The target is a YwqK family antitoxin of a toxin-antitoxin system from Ignavibacteriota, possibly a single domain of it.

Target sequence: MIKLYISIFISILFISCTQKEEEKLSNPLVLKDGLLYSDTLSTIPFTGRNKSRMLDMKIEYDVVEGKKAGDFILYYPNDKIQMTGKMKDNKNVGEWKYYFLDGSIQTTGFYDNDIPTGHWMWYNPDGKVIEEGEYIYGKREGEWKNYDSLGLIEIVRLYKENNLIDSTRVK

Starting nanobody, numbered sequentially along the chain: EVQLVESGGGLVQAGGSLRLFCAASGFNFRLYPMAWLRQAPGKRREWVALITRDGEAYYADSVKDRFTISRDNAKNTVSLQMNSLKPEDTAIYFCARPQPGGKFLWGQGTQVTVSS

Co-folded model of the target and the binder:
Amino acid sequence: MIKLYISIFISILFISCTQKEEEKLSNPLVLKDGLLYSDTLSTIPFTGRNKSRMLDMKIEYDVVEGKKAGDFILYYPNDKIQMTGKMKDNKNVGEWKYYFLDGSIQTTGFYDNDIPTGHWMWYNPDGKVIEEGEYIYGKREGEWKNYDSLGLIEIVRLYKENNLIDSTRVK
Amino acid sequence: EVQLVESGGGLVQAGGSLRLFCAASGFNFRLYPMAWLRQAPGKRREWVALITRDGEAYYADSVKDRFTISRDNAKNTVSLQMNSLKPEDTAIYFCARPQPGGKFLWGQGTQVTVSS
């Protein structure tokens, strides 16, 4: 069954280095047959940087021939970065970072073509790690650690291809 | 695996209220933002509300001050309180987990119909 999806394109405001330069937002791009276009009537896939707004939040992302490719940035309403990373051919790649409203790190992780990979870390607002572990081809692998509020390991879970093999409460 | 199951939709008269619920499973819910989107007949799917991991809420202009998104990390649920409903709010409402790159994991949706 083929479903028609209209992806929500988050639109974000850019604030220039000068106070006199007005931010120009564009409309959200339109998804047609898997490619992004400037509007419903366009016949040439979009190439460029989309800057638009969604839910009082700005978003910026690069597009090449209708596919997300390059930087992706979502902002909080106060213009601090909420989420950033890179894309290639509509897929998330490389390191992705998420931030709390005060700008401190919330989550870091890696993607290989939308598949979680590498080391992932989650933090509390005070900067302490609360969970970390590794993904291999989107599956949890090896030791996954949960930490208490003091930053001490509370539980260690051992995974093999997403299967929980062992769980040890350290405290 | 990841599942998002919406409930609470139905028929309501204009001016009325309705509360939607979304039960989440298959992931560590407290570590992720959650959202509600909607799709009216003949229209594209649009944002309604977003709640971040830390509880900050954001709303589309069309629903500000009428809708409230909230989450309960103990129950792995996100909910949408909808007050002062208008016929324009008629749509299928989707619970979603936002993904990087402007992508989503979707629920199945629940119908809300507001009669005049």
């Amino acid at each position: 069954m083929i479903k028609l999806y209209i992806s929500i394109f988050i639109s974000i405001l850019f604030i220039s280095c000068t106070q006199k330069e007005e931010e120009k937002l564009s409309n959200p791009l339109v998804l047609k047959d898997g490619l992004l276009y400037s509007d419903t009537l366009s016949t040439i896939p979009f190439t460029g940087r989309n800057k638009s707004r969604m839910l009082d939040m700005k978003i910026e992302y690069d597009v090449v021939e209708g596919k997300k490719a390059g930087d992706f940035i979502l902002y909080y309403p106060n213009d601090k970065i909420q989420m950033t990373g890179k894309m290639k051919d509509n897929k998330n790649v490389g390191e992705w970072k998420y931030y709390f409203l005060d700008g401190s790190i919330q989550t870091t992780g890696f993607y290989d073509n939308d598949i979680p990979t590498g080391h992932w870390m989650w933090y509390n607002p005070d900067g302490k790690v609360i969970e970390e572990g590794e993904y291999i081809y989107g599956k949890r692998e090896g030791e996954w650690k949960n930490y208490d509020s003091l930053g001490l390991i509370e539980i260690v879970r051992l995974y093999k291809e997403n299967n929980l093999i062992d769980s040890t409460r350290v405290k | 695996e990841v599942q998002l199951v919406e409930s609470g939709g139905g028929l309501v008269q204009a001016g009325g209220s309705l509360r939607l619920f979304c039960a989440a499973s298959g992931f560590n819910f407290r570590l992720y933002p959650m959202a509600w989107l909607r799709q009216a007949p003949g229209k594209r799917r649009e944002w309604v509300a977003l709640i971040t991991r830390d509880g900050e809420a954001y709303y589309a202009d069309s629903v500000k001050d009428r809708f409230t998104i909230s989450r309960d990390n103990a129950k792995n649920t996100v909910s949408l309180q909808m007050n002062s409903l208008k016929p324009e709010d008629t749509a299928i409402y989707f619970c979603a987990r936002p993904q990087p790159g402007g992508k989503f994991l979707w629920g199945q949706g629940t119908q809300v119909t507001v009669s005049s």

All structures and binding effects here come from computation rather than measurement.

What happens when the nanobody takes E56→D, P100→N and F104→L?

The modelled interaction gets much weaker, and the starting design remains the baseline. In that design, CDR3's P100 rests against target N92, W96 and Y111, while E56 and F104 make little or no contact. Losing a rigid, nonpolar ring beside aromatic residues is a plausible cause, but the variant cannot be placed reliably and the mutations cannot be separated.

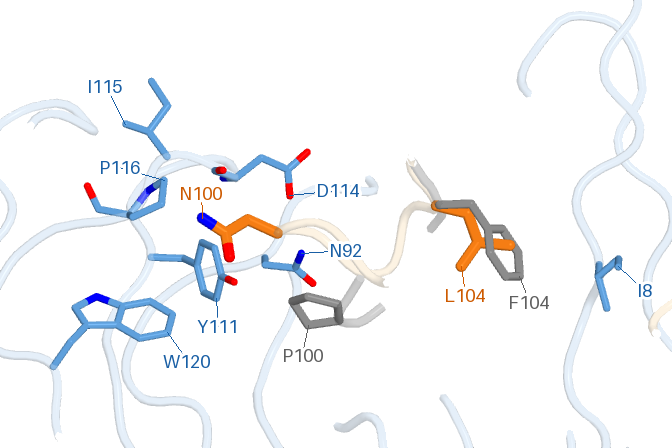
P100→N and F104→L are overlaid on the earlier pose near target N92, Y111 and D114, with old side chains gray, new ones orange and target residues blue. The close-ups each come from a single predicted structure, whose polar contacts are dashed; some don't hold up in repeat predictions, and the text doesn't count them.

What does Y59→H do in CDR2?

This variant is expected to be a stronger binder and becomes the baseline. Tyrosine and histidine both only graze target L55, so local contacts do not explain the gain. Farther away, the nanobody's L31 picks up a hydrophobic contact with target I130.

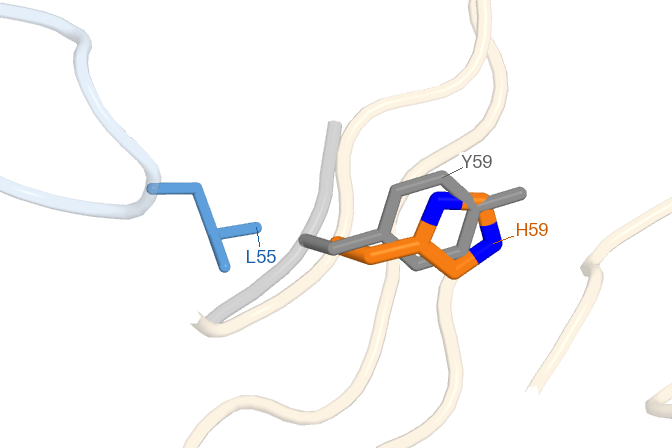
Y59→H is shown beside target L55.

How do D54→E, Y58→F and K103→R fare together?

They are predicted to stabilize the complex, and all are carried forward. In CDR2, E54 keeps the contact with target F100. Without its hydroxyl, residue 58 stays against target P77 but trades target M57 for N78 and L101, a fairly nonpolar setting that may suit phenylalanine. In CDR3, arginine preserves lysine's salt bridge to target D114 and hydrogen bond to the backbone of target N90. The pose also shifts, and no single mutation can take the credit.

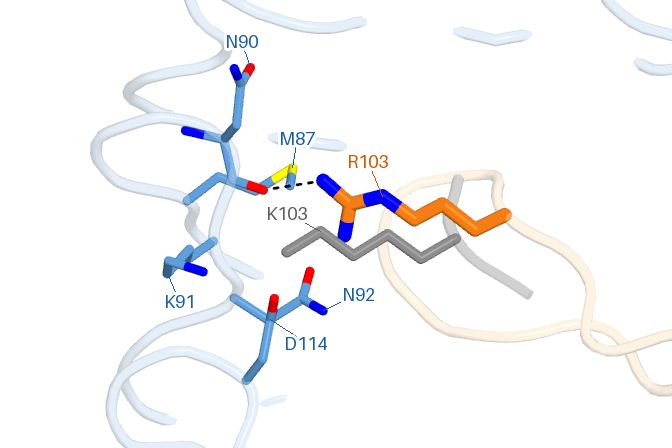
K103→R is shown with target N90, N92 and D114.

What comes of R30→S, E56→D and Q99→N?

A weaker binder is expected, so the baseline stays. Serine gives up the salt bridge from CDR1's R30 to target E131. D56 still meets target L101, and N99, like the glutamine before it, only brushes target M83. The lost bridge is the visible change, though not necessarily the cause.

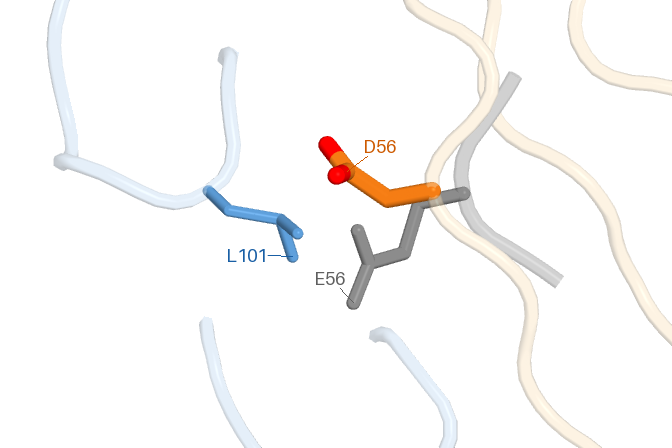
E56→D is shown next to target L101.

What is the effect of R53→K, P100→L and G102→S?

They are predicted to destabilize the complex severely and are dropped. The baseline's R53 lies against target F100 and Q106 and hydrogen-bonds to the backbone of target Y123, an arrangement that lysine, lacking the flat guanidinium group, may not reproduce. Replacing proline and glycine could also reshape CDR3. With no dependable model of the bound variant, these remain guesses.

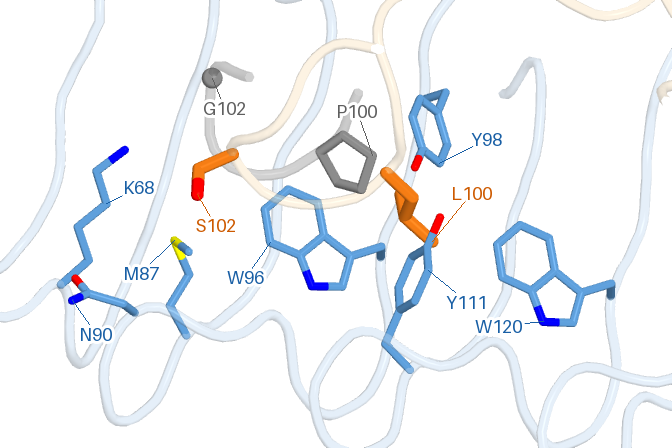
P100→L and G102→S are overlaid on the earlier pose near target K68, W96 and Y111.

How does the nanobody respond to L31→V, P100→Y and G102→E?

The modelled interaction becomes far weaker, and the baseline is kept. Valine shortens the side chain that reaches target W122. Tyrosine adds bulk at position 100, and glutamate puts a charge where glycine skims the hydrophobic target residues M54 and F72. Any of these could matter, since the variant's placement is too uncertain to read.

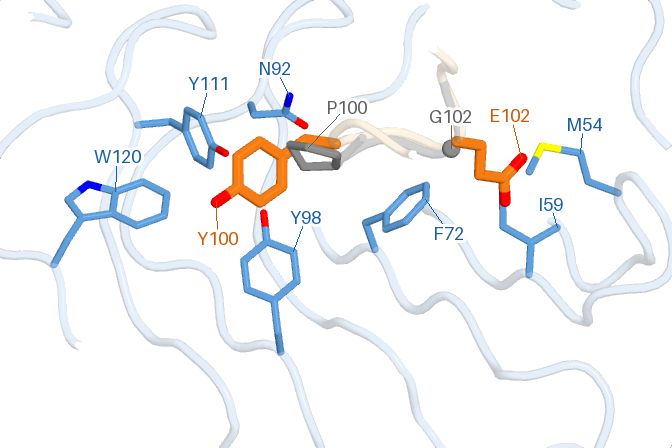
P100→Y and G102→E are overlaid on the earlier pose near target M54, F72 and Y111.

What about L31→K alone?

It is expected to make a much weaker binder and is set aside. Lysine keeps leucine's contact with target W122 and adds a salt bridge to target E131, while the nanobody's N28 loses its hydrogen bond to that glutamate. A likely reading is that this spot prefers a nonpolar side chain, and the new bridge does not repay the cost of placing a charge there.

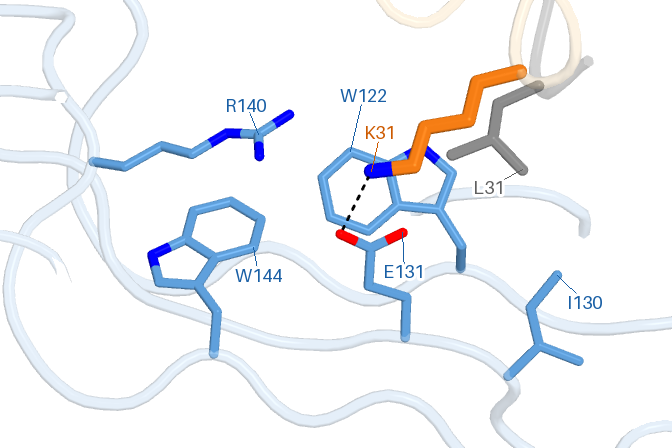
L31→K is shown with target W122, I130 and E131.

Where do R53→Y, F58→H and P100→F lead?

The complex is predicted to be strongly destabilized, leaving the baseline in place. The nanobody's F100 touches a broader target patch than proline did, including M83, W96, Y98 and W120, but the pose shifts. Y53 loses target Q106 and the hydrogen bond to target Y123, H58 loses target N78 and L101, and the nanobody's L31 leaves target W122. Extra contact at one site apparently cannot offset disruption across the rest.

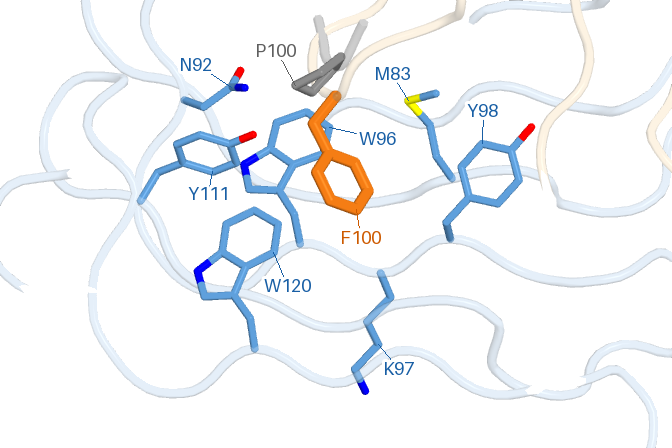
P100→F is shown among target M83, W96, Y98, Y111 and W120.

What does R30→K do in CDR1?

The modelled interaction is essentially unchanged, and R30 stays. Lysine retains the charge but makes no steady contact, so the salt bridge to target E131 disappears, while the nanobody's L50 gains contact with target Y76. The bridge therefore seems dispensable, and its loss alone probably does not explain the variant containing R30→S.

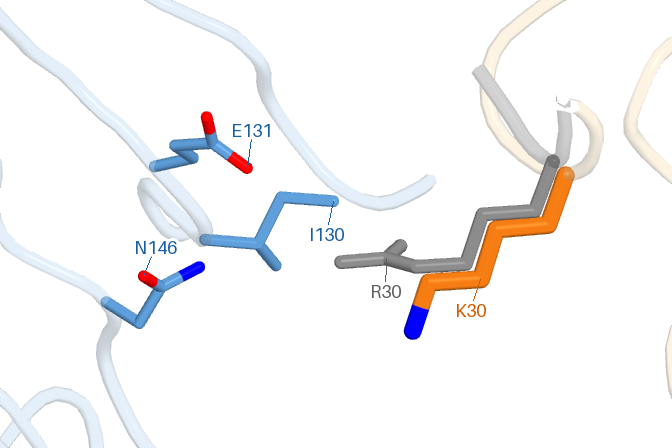
R30→K is shown near target I130, E131 and N146.

What follows from P98→S, P100→M and G101→W in CDR3?

This variant is expected to be a far weaker binder and is not kept. The baseline's G101 hydrogen-bonds through its backbone to target K68 and N92, a close approach that may leave no room for tryptophan. Removing both prolines probably loosens the loop too, although no trustworthy bound structure emerges to show it.

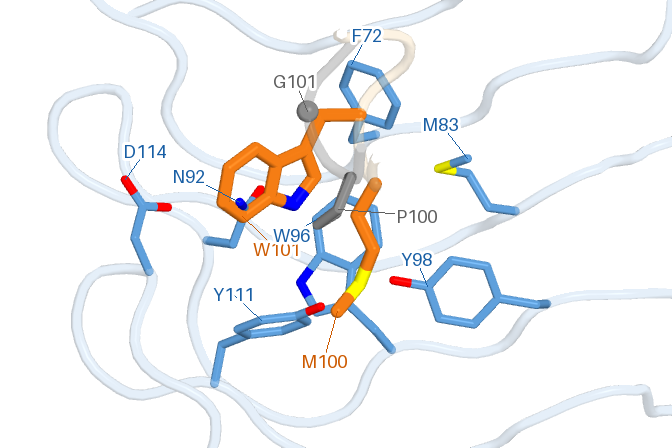
P100→M and G101→W are overlaid on the earlier pose near target F72, N92, W96 and Y111.

How do L31→M and F104→W play out?

The modelled interaction gets much stronger, and this variant becomes the baseline. Flexible, uncharged M31 lies against target I130 as well as W122. The larger ring of W104 keeps target L55 and extends to target M57, which the nanobody's W47 and L50 now also touch. Better hydrophobic coverage probably explains the gain, though each mutation's share is unknown. The nanobody's N28 again loses its hydrogen bond to target E131, so that bond appears unnecessary.

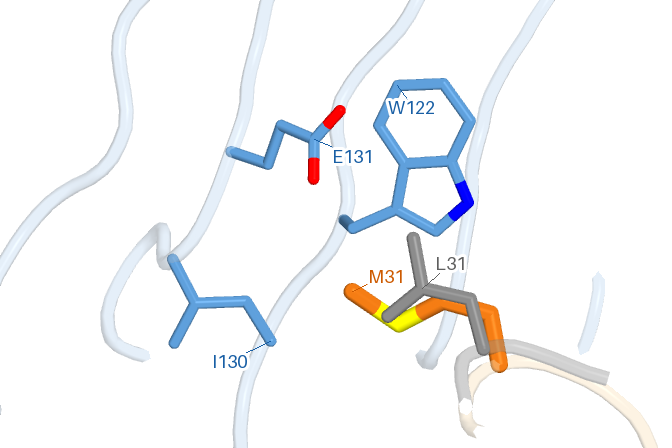
L31→M is shown with target W122, I130 and E131.

What happens with P98→L and P100→A?

They are predicted to destabilize the complex greatly, and both prolines stay. P98 only grazes target L74 and Q82, whereas leucine presses against target L74 and M83. A100 keeps the backbone hydrogen bond to target N92 and the contacts with target W96 and Y111, but sits less snugly against that asparagine. The nanobody's W47 and L50 lose target M57, suggesting that changes in CDR3 spread across the interface.

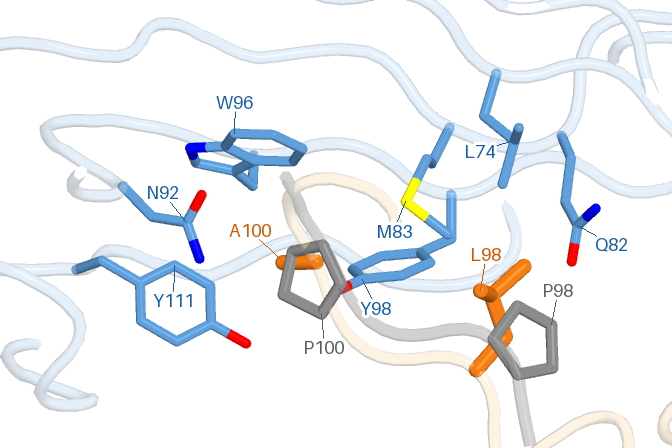
P100→A and P98→L are shown with target L74, M83, W96 and Y111.

What do T52→I and R103→N bring?

The variant is expected to be a weaker binder and is left behind. In CDR2, I52 meets target Y76 and L101 just as threonine did, but neighboring R53 loses target Q106 and its hydrogen bond to target Y123. Short, neutral N103 forfeits both the salt bridge to target D114 and the hydrogen bond to target N90. Either set of losses could be responsible.

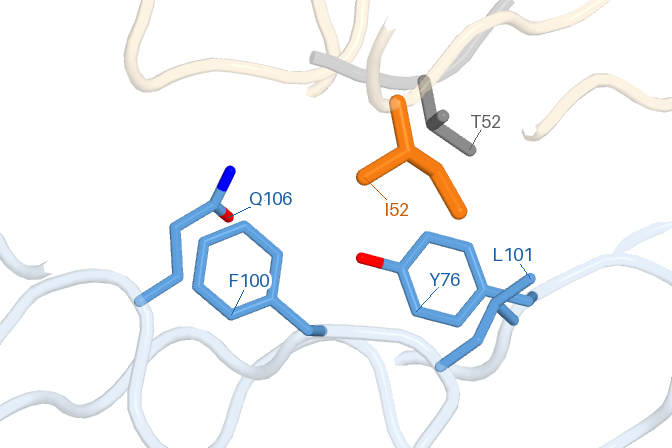
T52→I is shown with target Y76, F100, L101 and Q106.

What if R53→F accompanies P98→L and P100→A?

The modelled interaction gets weaker, so the baseline holds. F53 keeps target F100 and Q106 but cannot make arginine's hydrogen bond to target Y123. L98 reaches target M57, L74 and M83, and A100 behaves as before. The decline is smaller than with the CDR3 pair alone, so phenylalanine seems to help in this background, perhaps by offering a flat, nonpolar face to target F100.

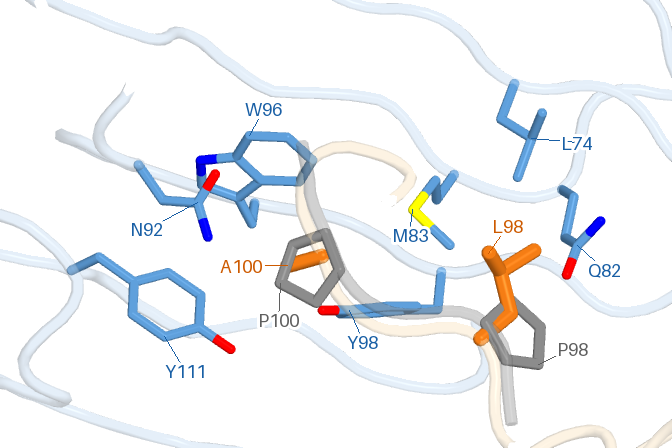
P100→A and P98→L are shown amid target L74, Q82, M83, N92 and W96.

How do M31→K, P33→V and A57→G fare?

A much weaker binder is expected, and none is adopted. Lysine brings a charge to methionine's spot against target W122 and I130, echoing L31→K. The nanobody's P33 and A57 have little or no target contact, but replacing them could make CDR1 and CDR2 floppier. The variant has no reliable placement to test these ideas against.

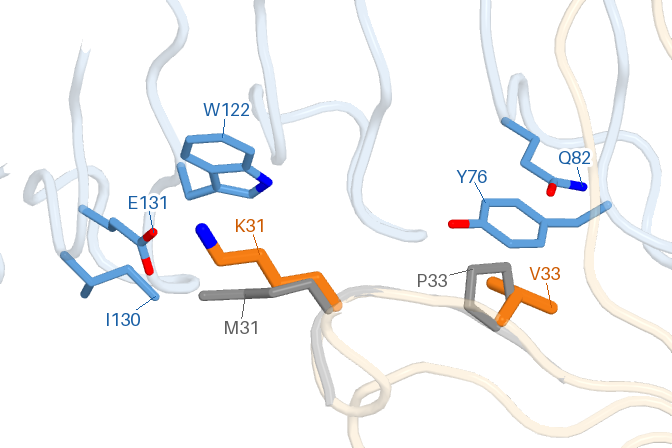
M31→K and P33→V are overlaid on the earlier pose near target Q82, W122 and I130.

What does P98→L do by itself?

It is predicted to destabilize the complex sharply, and proline is retained. Leucine again settles against target L74 and M83, but the nanobody's G101 loses its backbone hydrogen bond to target N92, and its W47 loses target M57. Proline probably matters for shaping CDR3 more than for touching the target. This mutation alone could account for the decline seen alongside P100→A.

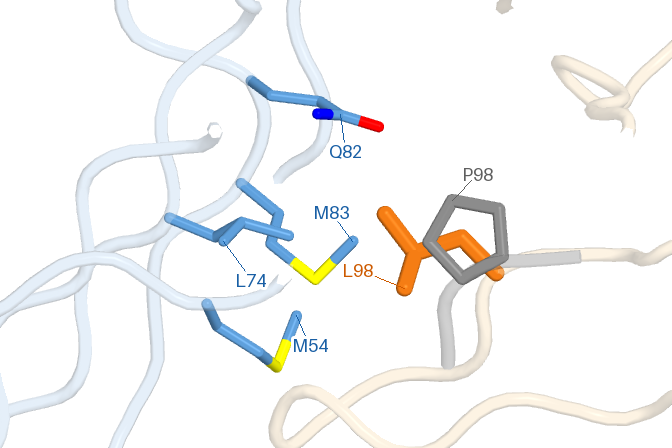
P98→L is shown with target M54, L74, Q82 and M83.

Which design is best overall?

It carries L31→M, D54→E, Y58→F, Y59→H, K103→R and F104→W. Its interface is modelled with confidence, and it is expected to be a much stronger binder than the start.

Its sequence is: EVQLVESGGGLVQAGGSLRLFCAASGFNFRMYPMAWLRQAPGKRREWVALITREGEAFHADSVKDRFTISRDNAKNTVSLQMNSLKPEDTAIYFCARPQPGGRWLWGQGTQVTVSS

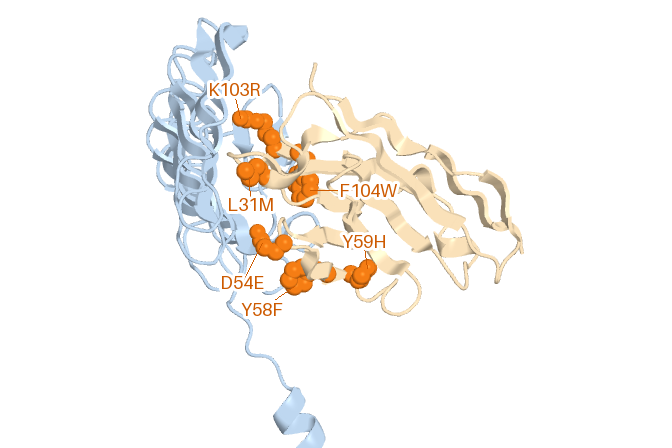
The final complex shows the target in pale blue, the nanobody in pale orange and the side chains changed from the start as orange spheres.

What does this target want from a binder?

The predictions favor broad hydrophobic coverage: nanobody M31 against target W122 and I130, W47, L50 and W104 around target M57, and F58 against target P77 and L101. They favor a flat side chain at position 53 beside target F100, where arginine also bonds to target Y123, and a long positive one at 103 for target D114.

In CDR3, they favor keeping P98 for shape, P100 against target W96 and Y111, and G101 for backbone hydrogen bonds, although mutations at 100 and 101 are never tested alone. They argue against lysine at 31, leucine at 98, and extra local contacts that cost the nanobody its fit elsewhere.